The target is a TGS domain-containing protein from unclassified Chloroflexota.

Target sequence: MFEMIISVQLHTILQRQTPEGLVRAMEVSLSDGCTIADLIAHLGIKLSPDALLIAVNGRVADVHQPLSNGDHINLMPAISGG

Starting antibody Fv, with heavy chain (HC) and light chain (LC) each numbered sequentially: VH: EVQLLESGGRLVQPGGSLTLSCAASGFTLSGYLMSWLRQAPGKGLEWVSGITGPRGTTYYAASVKGRFTISRDNSKNTLYLQMNSLTADDTAVYYCAKADFSDDGGPSLSYWGQGTLVTVSS VL: DIQMTQSPSTLSASVGDRVNITCRASQSIDDFLAWYQQKPGKAPKFLMYKASTLHTGVPSRFSGSGSGTEFTLTISSLQPDDFATYYCQHSLFIPWTFGQGTKVEIK

Co-folded model of the target and the binder:
């Protein structure tokens, strides 16, 4: 079983409140073969795919894109209110 | 080098239709959030529409939703804006723009075309 | 939608002056704010993002500050090339909206 390490930048309402404070960035370990949809589920993000703007290594992506070890992901809300 | 070239702006009558084009070079258009923006003569900037992602998810400002359609032809690396039911309020210079993502930030409109003028007048 | 309000609308200044332009958002936009410069007859030029991060090639006399609802663009020593209209823009949610602009004119 192979794991990937993914760097994630979380923006605005997606940022995580923890006992140690507000988390804006994190590293995530996922099984090889996971997609952005799997990352979103792992993070507990409930926004629909149409409400997210996703970038992988500076290029726009959707939830179906496979992840690779060392990917840098930006997640942010695309539309207000939902 | 990134270049964006808008075309298709002209004089049209109210209620008319027009398609704008934006030829892109120096990058693959489908890899970025692409937008149309406009500026009425002597006025400020207004974001109009955007298209992003491999599946081409589209977004529209409320002022144009239902009347304008953004699209792209990836084989021609060209962005389009189909404008219908035009009114005088749509008179503006229309720009296409490429959004970039920074390592630590959200999208920014880093590259703009020169603009193309649409005049809606009787 | 988020409304962006700039002040002043017009500012007269001389070469060498320190210039401050204020932008206010109708709700918190964290630091999702960009600044643009526009000269007559030209497309807007991207200056900075994330409230304070300069775009490549922008002179260091430009700086930005603020977070939440209030932001400032500062030109520390105005140069002849800096006479233009400046716009702020939030990039938090679509629709992205712009301030109405601040015209910096020669005194």
């Amino acid at each position: 079983m192979f794991e990937m390490i993914i760097s994630v930048q979380l923006h605005t309402i997606l940022q995580r409140q923890t006992p140690e404070g507000l988390v804006r960035a994190m590293e995530v370990s996922l099984s090889d073969g996971c997609t952005i949809a799997d990352l979103i589920a792992h993070l507990g993000i409930k926004l629909s795919p149409d409400a997210l703007l996703i970038a992988v290594n500076g290029r726009v992506a959707d939830v179906h894109q496979p992840l690779s070890n060392g990917d840098h992901i930006n997640l942010m809300p695309a539309i207000s209110g939902g | 080098e990134v270049q964006l070239l808008e075309s298709g702006g002209r004089l049209v009558q109210p209620g008319g239709s027009l398609t704008l084009s934006c030829a892109a070079s120096g990058f693959t258009l489908s890899g970025y959030l692409m937008s149309w923006l406009r500026q009425a003569p002597g006025k400020g900037l207004e974001w109009v529409s955007g298209i992003t992602g491999p599946r081409g998810t589209t977004y529209y400002a409320a002022s144009v939703k239902g009347r304008f359609t953004i699209s792209r032809d990836n084989s021609k690396n060209t962005l389009y804006l189909q404008m219908n039911s035009l009114t005088a309020d749509d008179t503006a210079v229309y720009y296409c723009a490429k959004a970039d993502f920074s390592d630590d930030g959200g999208p920014s409109l880093s590259y703009w075309g020169q603009g193309t003028l649409v005049t809606v007048s009787s | 939608d988020i409304q962006m309000t700039q002040s002043p609308s017009t500012l007269s200044a001389s070469v060498g002056d320190r210039v401050n332009i204020t932008c206010r958002a109708s709700q918190s936009i964290d630091d999702f704010l960009a600044w643009y410069q526009q000269k007559p007859g030209k497309a807007p030029k991207f200056l900075m993002y994330k409230a304070s991060t300069l775009h490549t090639g922008v002179p260091s006399r430009f700086s930005g500050s603020g977070s939440g609802t209030e932001f400032t663009l500062t030109i520390s020593s105005l140069q002849p090339d800096d006479f233009a209209t400046y716009y702020c823009q939030h990039s938090l949610f679509i629709p992205w909206t712009f301030g109405q602009g601040t015209k910096v004119e020669i005194k």

All structures and outcomes here are computed predictions about the binding interface, not measurements.

What does LC L92I do in CDR-L3?

It ranks about the same, so the starting design remains the reference, the best design so far. Isoleucine rests against target T12 just as leucine does. Elsewhere, HC L33 gains contact with target L53, while LC D30 loses its salt bridge to target R24.

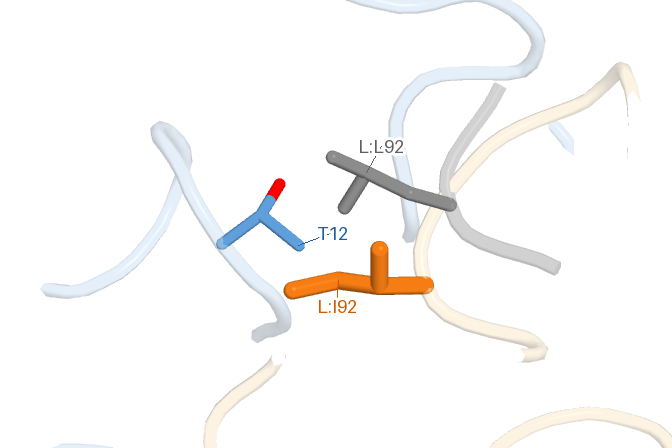
LC L92I beside target T12, with the old side chain in gray, the new one in orange and the target in blue. In every panel, a dashed line is a polar contact in that particular model; the text counts only contacts that most of the models share.

How does LC F32Y fare in CDR-L1?

This substitution is predicted to strengthen binding and joins the reference. Phenylalanine already lies against target H11 and T12. Tyrosine keeps those contacts, reaches target M76, and hydrogen-bonds to H11 and the backbone of T12. The likely benefit is a hydroxyl that satisfies nearby polar groups without sacrificing the ring's packing.

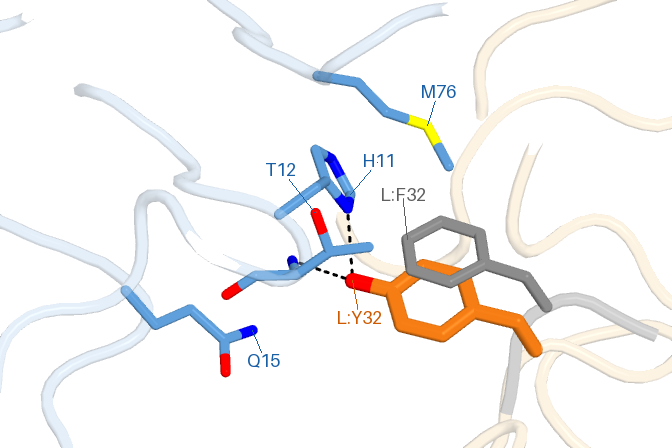
LC F32Y with target H11, T12, Q15 and M76.

What happens with LC L92I now that LC Y32 is present?

This time it ranks better and is carried forward. Either side chain contacts target T12, but HC D103 now hydrogen-bonds to target H72 through its side chain instead of through backbone. The local contacts do not explain the gain, though the contrast with the first step suggests that isoleucine's value depends on the tyrosine.

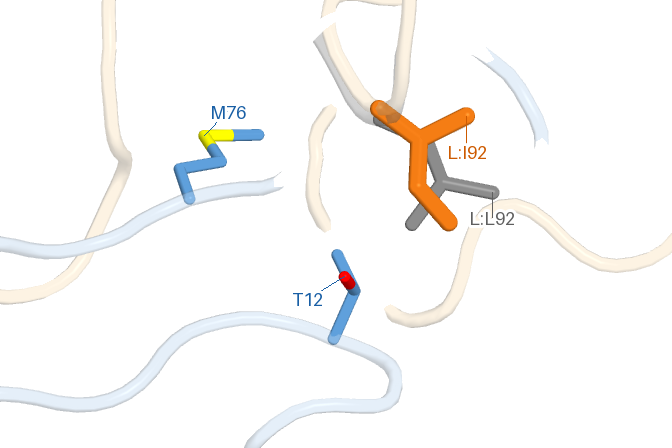
LC L92I with target T12 and M76.

What is the effect of HC G31Y in CDR-H1?

The ranking hardly moves, and the reference keeps glycine. Tyrosine adds packing against target R59 and preserves the backbone-to-backbone hydrogen bond with target V60. There appears to be room for a large side chain, but the added contact brings no clear advantage.

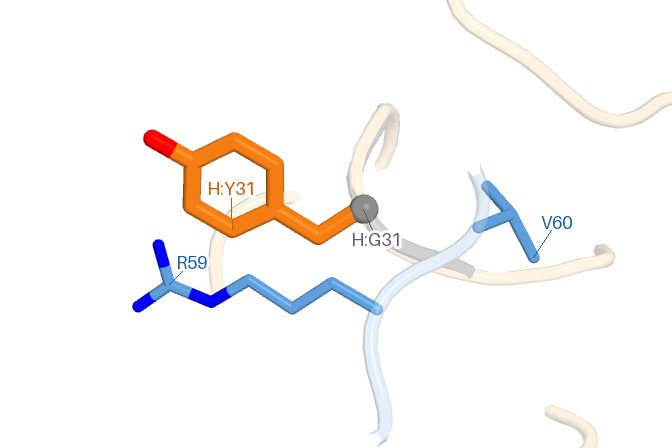
HC G31Y beside target R59 and V60.

Does HC Y59F in CDR-H2 change the prediction?

Predicted binding is essentially unchanged, so tyrosine stays. Both rings sit against target A78, and phenylalanine also meets target L53. The hydroxyl seems dispensable in this design as long as the ring remains.

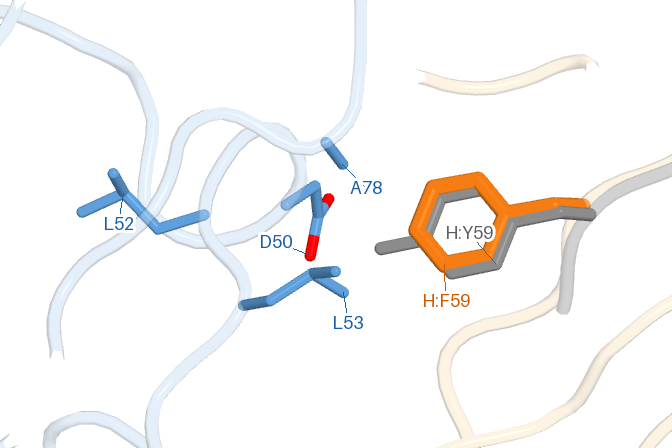
HC Y59F with target D50, L52, L53 and A78.

What comes of HC G53K + LC S91Q?

The pair ranks level with the reference and is not kept. In CDR-H2, glycine only grazes target V60, whereas lysine contacts target D62 and hydrogen-bonds to the backbone of target P49 and L52. LC position 91 brushes target M76 before and after. Contacts of HC P54 with target D62 and HC D103 with target H72 disappear, perhaps cancelling the new bonds.

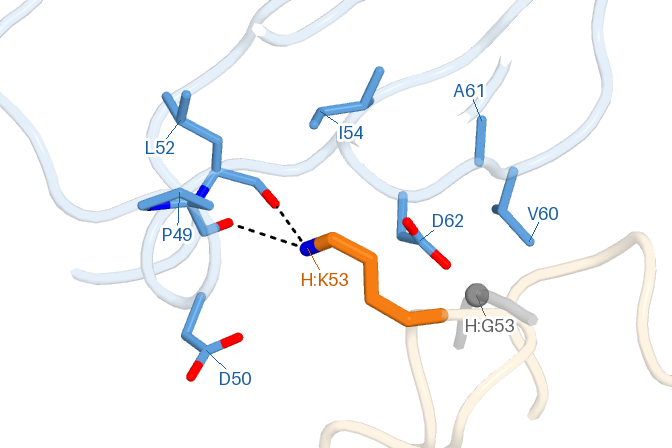
HC G53K with target P49, D50, L52, I54, V60, A61 and D62.

How does CDR-H3 respond to HC G106N?

The result is a large predicted loss, and glycine is retained. Glycine lightly touches target H11 and M76, and asparagine keeps only the faint H11 contact. HC D103 also loses its hydrogen bond to target H72, and HC L33 leaves target L53. The loop may need glycine's small size or backbone freedom here.

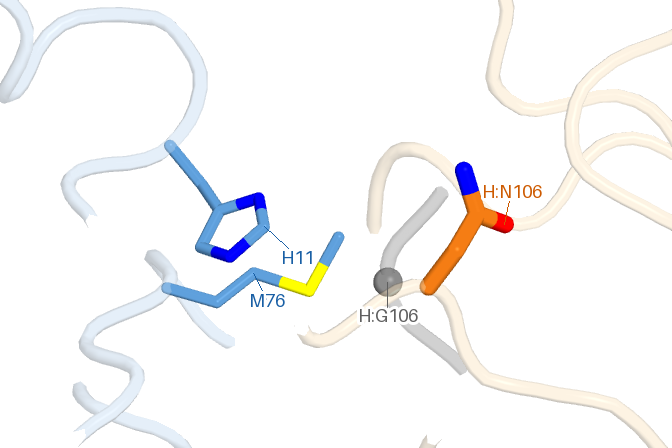
HC G106N near target H11 and M76.

What about HC G53Y?

It ranks far worse and is dropped. Glycine skims target V60, and the much larger tyrosine does no more than skim V60 and A61, while HC D103 loses its hold on target H72. Since lysine is tolerated here in a paired substitution, the trouble may be the rigid bulk of the ring.

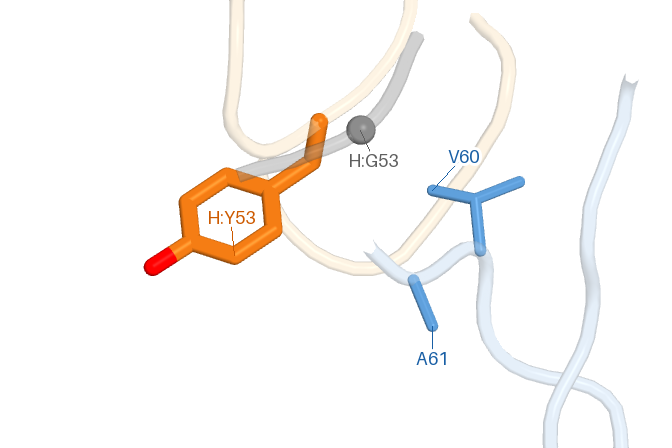
HC G53Y beside target V60 and A61.

Where does LC Y32L + LC S91F lead?

This step is expected to hurt badly, and the reference stands. Leucine cannot make tyrosine's hydrogen bonds to target H11 and T12, and phenylalanine adds bulk where serine just reaches target M76. The modelled complex is too uncertain for new contacts to be described, and neither substitution can be blamed alone.

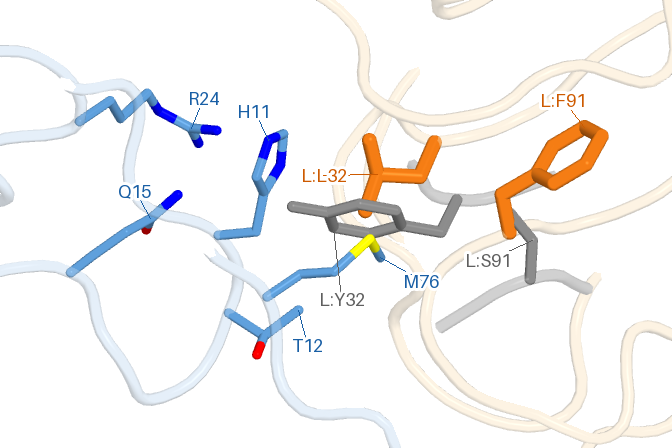
LC Y32L + LC S91F with target H11, T12, Q15, R24 and M76.

What follows from HC G31S + HC G105A?

Together they give a predicted gain and form the new reference. Serine keeps the backbone hydrogen bond to target V60 and adds contact with target R59. In CDR-H3, alanine lightly touches target H11 and N74, where glycine has no consistent partner.

HC D104 also takes over from HC D103 in packing against and hydrogen-bonding to target H72, and it reaches target Q9. Alanine may favor a loop shape that presents this aspartate well, but the step does not separate the two substitutions.

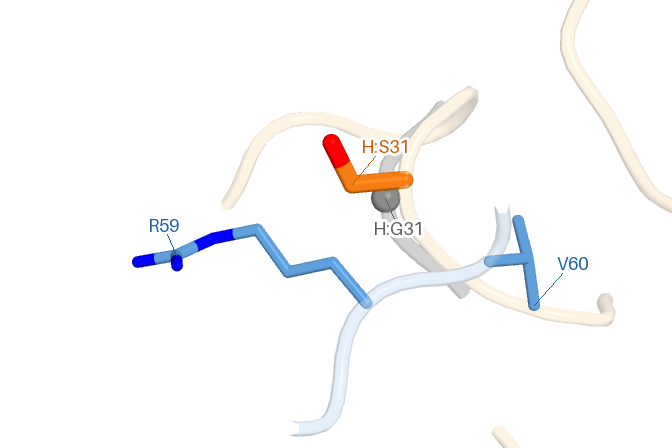
HC G31S beside target R59 and V60.

How does HC Y59L compare?

It is predicted to weaken binding and is set aside. In the current reference, tyrosine lies against target A78 and hydrogen-bonds to the backbone of target D50. Leucine contacts target I79 and S80 instead. LC I94 loses its backbone bond to A78, and HC R55 switches its salt bridge from target D62 to D50. Given the earlier tolerance of phenylalanine, the missing ring is a plausible cause.

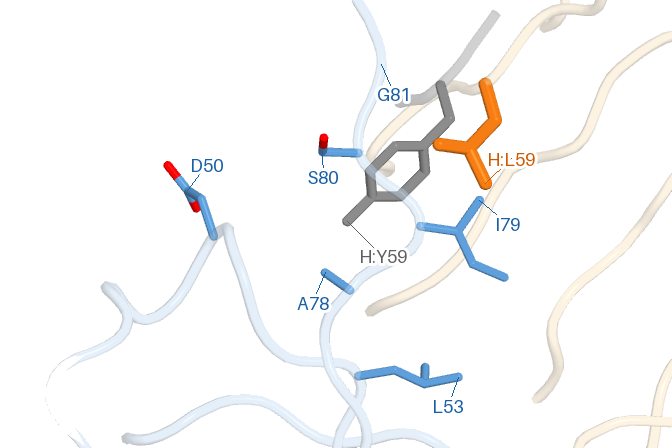
HC Y59L with target D50, L53, A78, I79, S80 and G81.

What does LC Y32G do?

A large predicted loss follows, so tyrosine stays. Glycine makes no lasting contact, giving up the packing against target H11, T12 and M76 along with the hydrogen bonds. HC D104 also parts from target H72, which suggests that the tyrosine helps seat CDR-H3 as well.

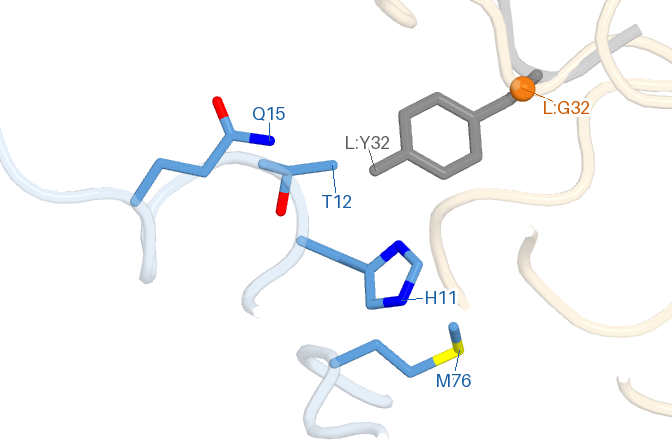
LC Y32G with target H11, T12, Q15 and M76.

How does LC F93Q fare in CDR-L3?

It ranks worse and is not adopted. Phenylalanine covers target I79 and S80, but glutamine only grazes S80, and HC D104 loses a hydrogen bond to target N74. A flexible polar amide is probably a poorer partner than a ring for the nonpolar side chain of I79.

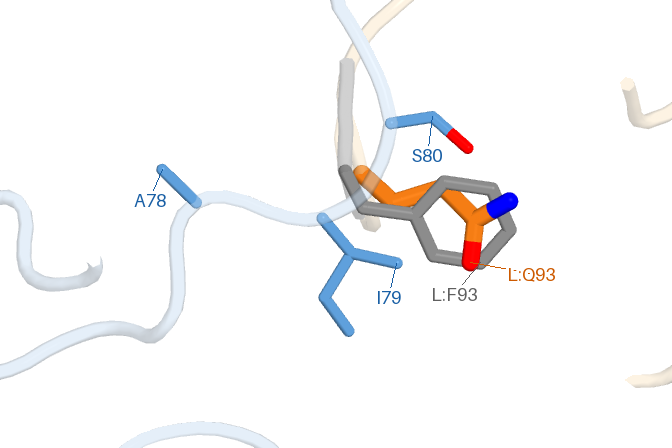
LC F93Q beside target A78, I79 and S80.

What happens with HC P54K + HC P107M?

The pair is expected to hurt, and both prolines remain. HC P54 fits against target A61 and D62, whereas lysine makes only glancing contact with target V60 and D62. At HC position 107, methionine trades target M76 for L53. HC F101 gains contacts, but the salt bridge from HC R55 to D62 is lost. Either proline may help by holding its loop in shape, though their effects cannot be separated here.

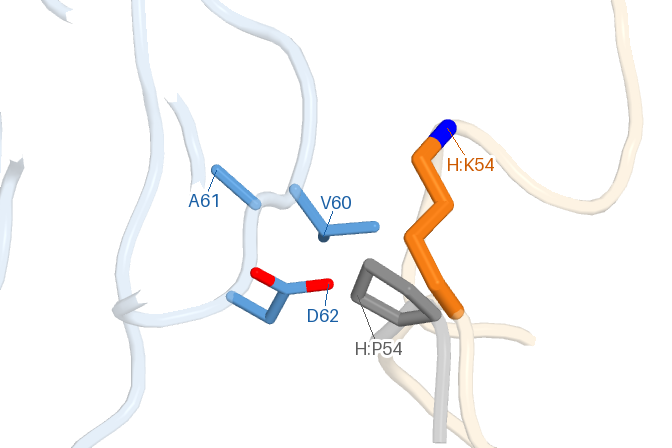
HC P54K near target V60, A61 and D62.

And LC F93M?

Predicted binding weakens, leaving the reference as it is. Methionine merely brushes target A78 and I79, in place of phenylalanine's fuller contact with I79 and S80. Being hydrophobic is apparently not enough, and the ring's broad, flat shape may be what suits this patch.

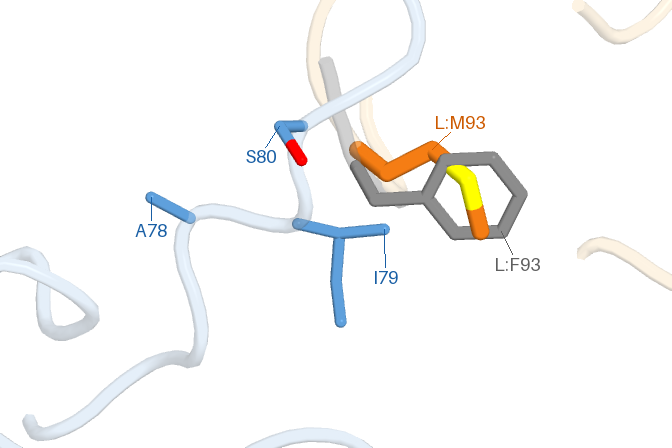
LC F93M with target A78, I79 and S80.

What is the outcome of HC P54N + LC F93S?

This combination ranks worse and is discarded. Asparagine hydrogen-bonds to target D62 but gives up proline's contact with target A61, and HC R55 moves its salt bridge from D62 to target D50. Serine keeps contact with target S80 but not I79. That fits the other losses at LC position 93, although either substitution could contribute.

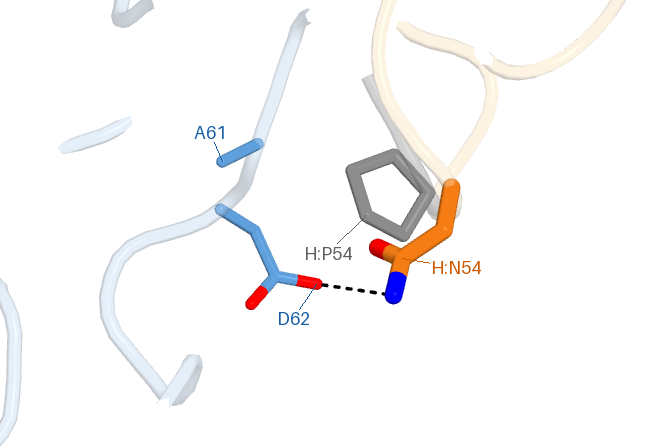
HC P54N beside target A61 and D62.

What if LC Y32F + LC I92L restores the starting light chain?

Binding is predicted to weaken sharply, so the reversal is not kept. Phenylalanine still meets target H11 and T12, and leucine still meets T12, but tyrosine's hydrogen bonds and its contact with target M76 vanish. HC D104 also loses its bonds to target H72 and N74, suggesting that the CDR-H3 arrangement depends on one or both of these LC residues.

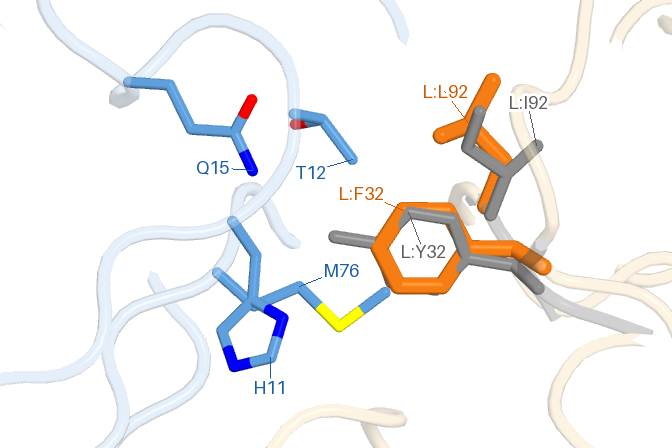
LC Y32F + LC I92L with target H11, T12, Q15 and M76.

What does HC F101Y do in CDR-H3?

It ranks far worse, and phenylalanine stays. The original ring nestles against target L53, A55 and N74, while tyrosine contacts A55 and V60. HC D104 loses target Q9 and H72, with HC D103 returning to H72. The hydroxyl probably fits poorly in this largely nonpolar spot and shifts both ring and loop.

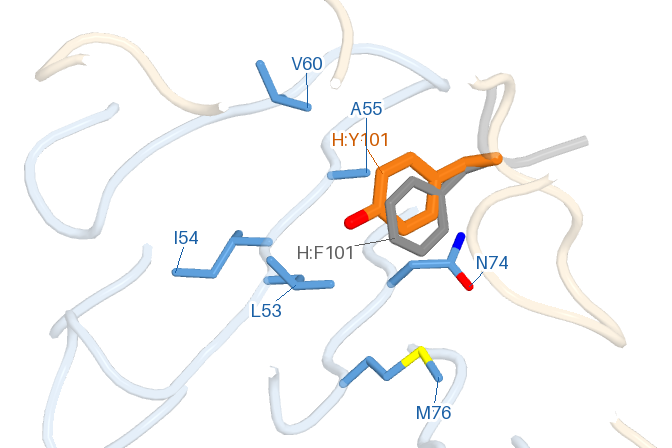
HC F101Y with target L53, I54, A55, V60, N74 and M76.

Which design ranks best overall?

It is the one carrying HC G31S + HC G105A + LC F32Y + LC L92I. It ranks far better than the start, and its interface is predicted with confidence.

Final sequence: VH: EVQLLESGGRLVQPGGSLTLSCAASGFTLSSYLMSWLRQAPGKGLEWVSGITGPRGTTYYAASVKGRFTISRDNSKNTLYLQMNSLTADDTAVYYCAKADFSDDAGPSLSYWGQGTLVTVSS VL: DIQMTQSPSTLSASVGDRVNITCRASQSIDDYLAWYQQKPGKAPKFLMYKASTLHTGVPSRFSGSGSGTEFTLTISSLQPDDFATYYCQHSIFIPWTFGQGTKVEIK

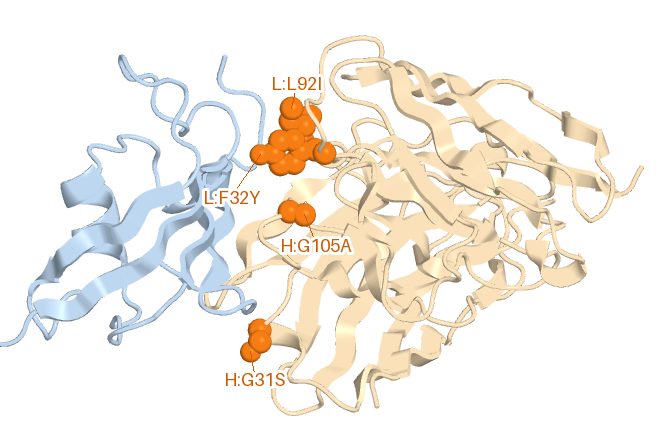
The whole final complex, with the target in pale blue, the binder in pale orange and side chains that differ from the start as orange spheres.

What does this target want from a binder?

The predictions favor aromatic side chains matched to their surroundings. LC position 32 does best with tyrosine, which both packs and hydrogen-bonds at target H11 and T12. Phenylalanine is preferred at HC 101, against target L53, A55 and N74, and at LC 93, against target I79 and S80. At HC 59, beside target A78, either ring appears acceptable.

Around these, the favored design has LC I92 against target T12, small residues at HC S31 and A105, and prolines at HC 54 and 107, though the HC evidence comes from paired substitutions. Its polar contacts include HC D104 with target H72 and N74, HC R55 with target D62, and backbone bonds from HC S31 to target V60 and LC I94 to target A78.

The predictions disfavor removing the rings at LC 32, LC 93 or HC 59, adding a hydroxyl to HC F101, and placing tyrosine at HC G53 or asparagine at HC G106. They do not reliably reward extra contacts, especially when existing ones are displaced.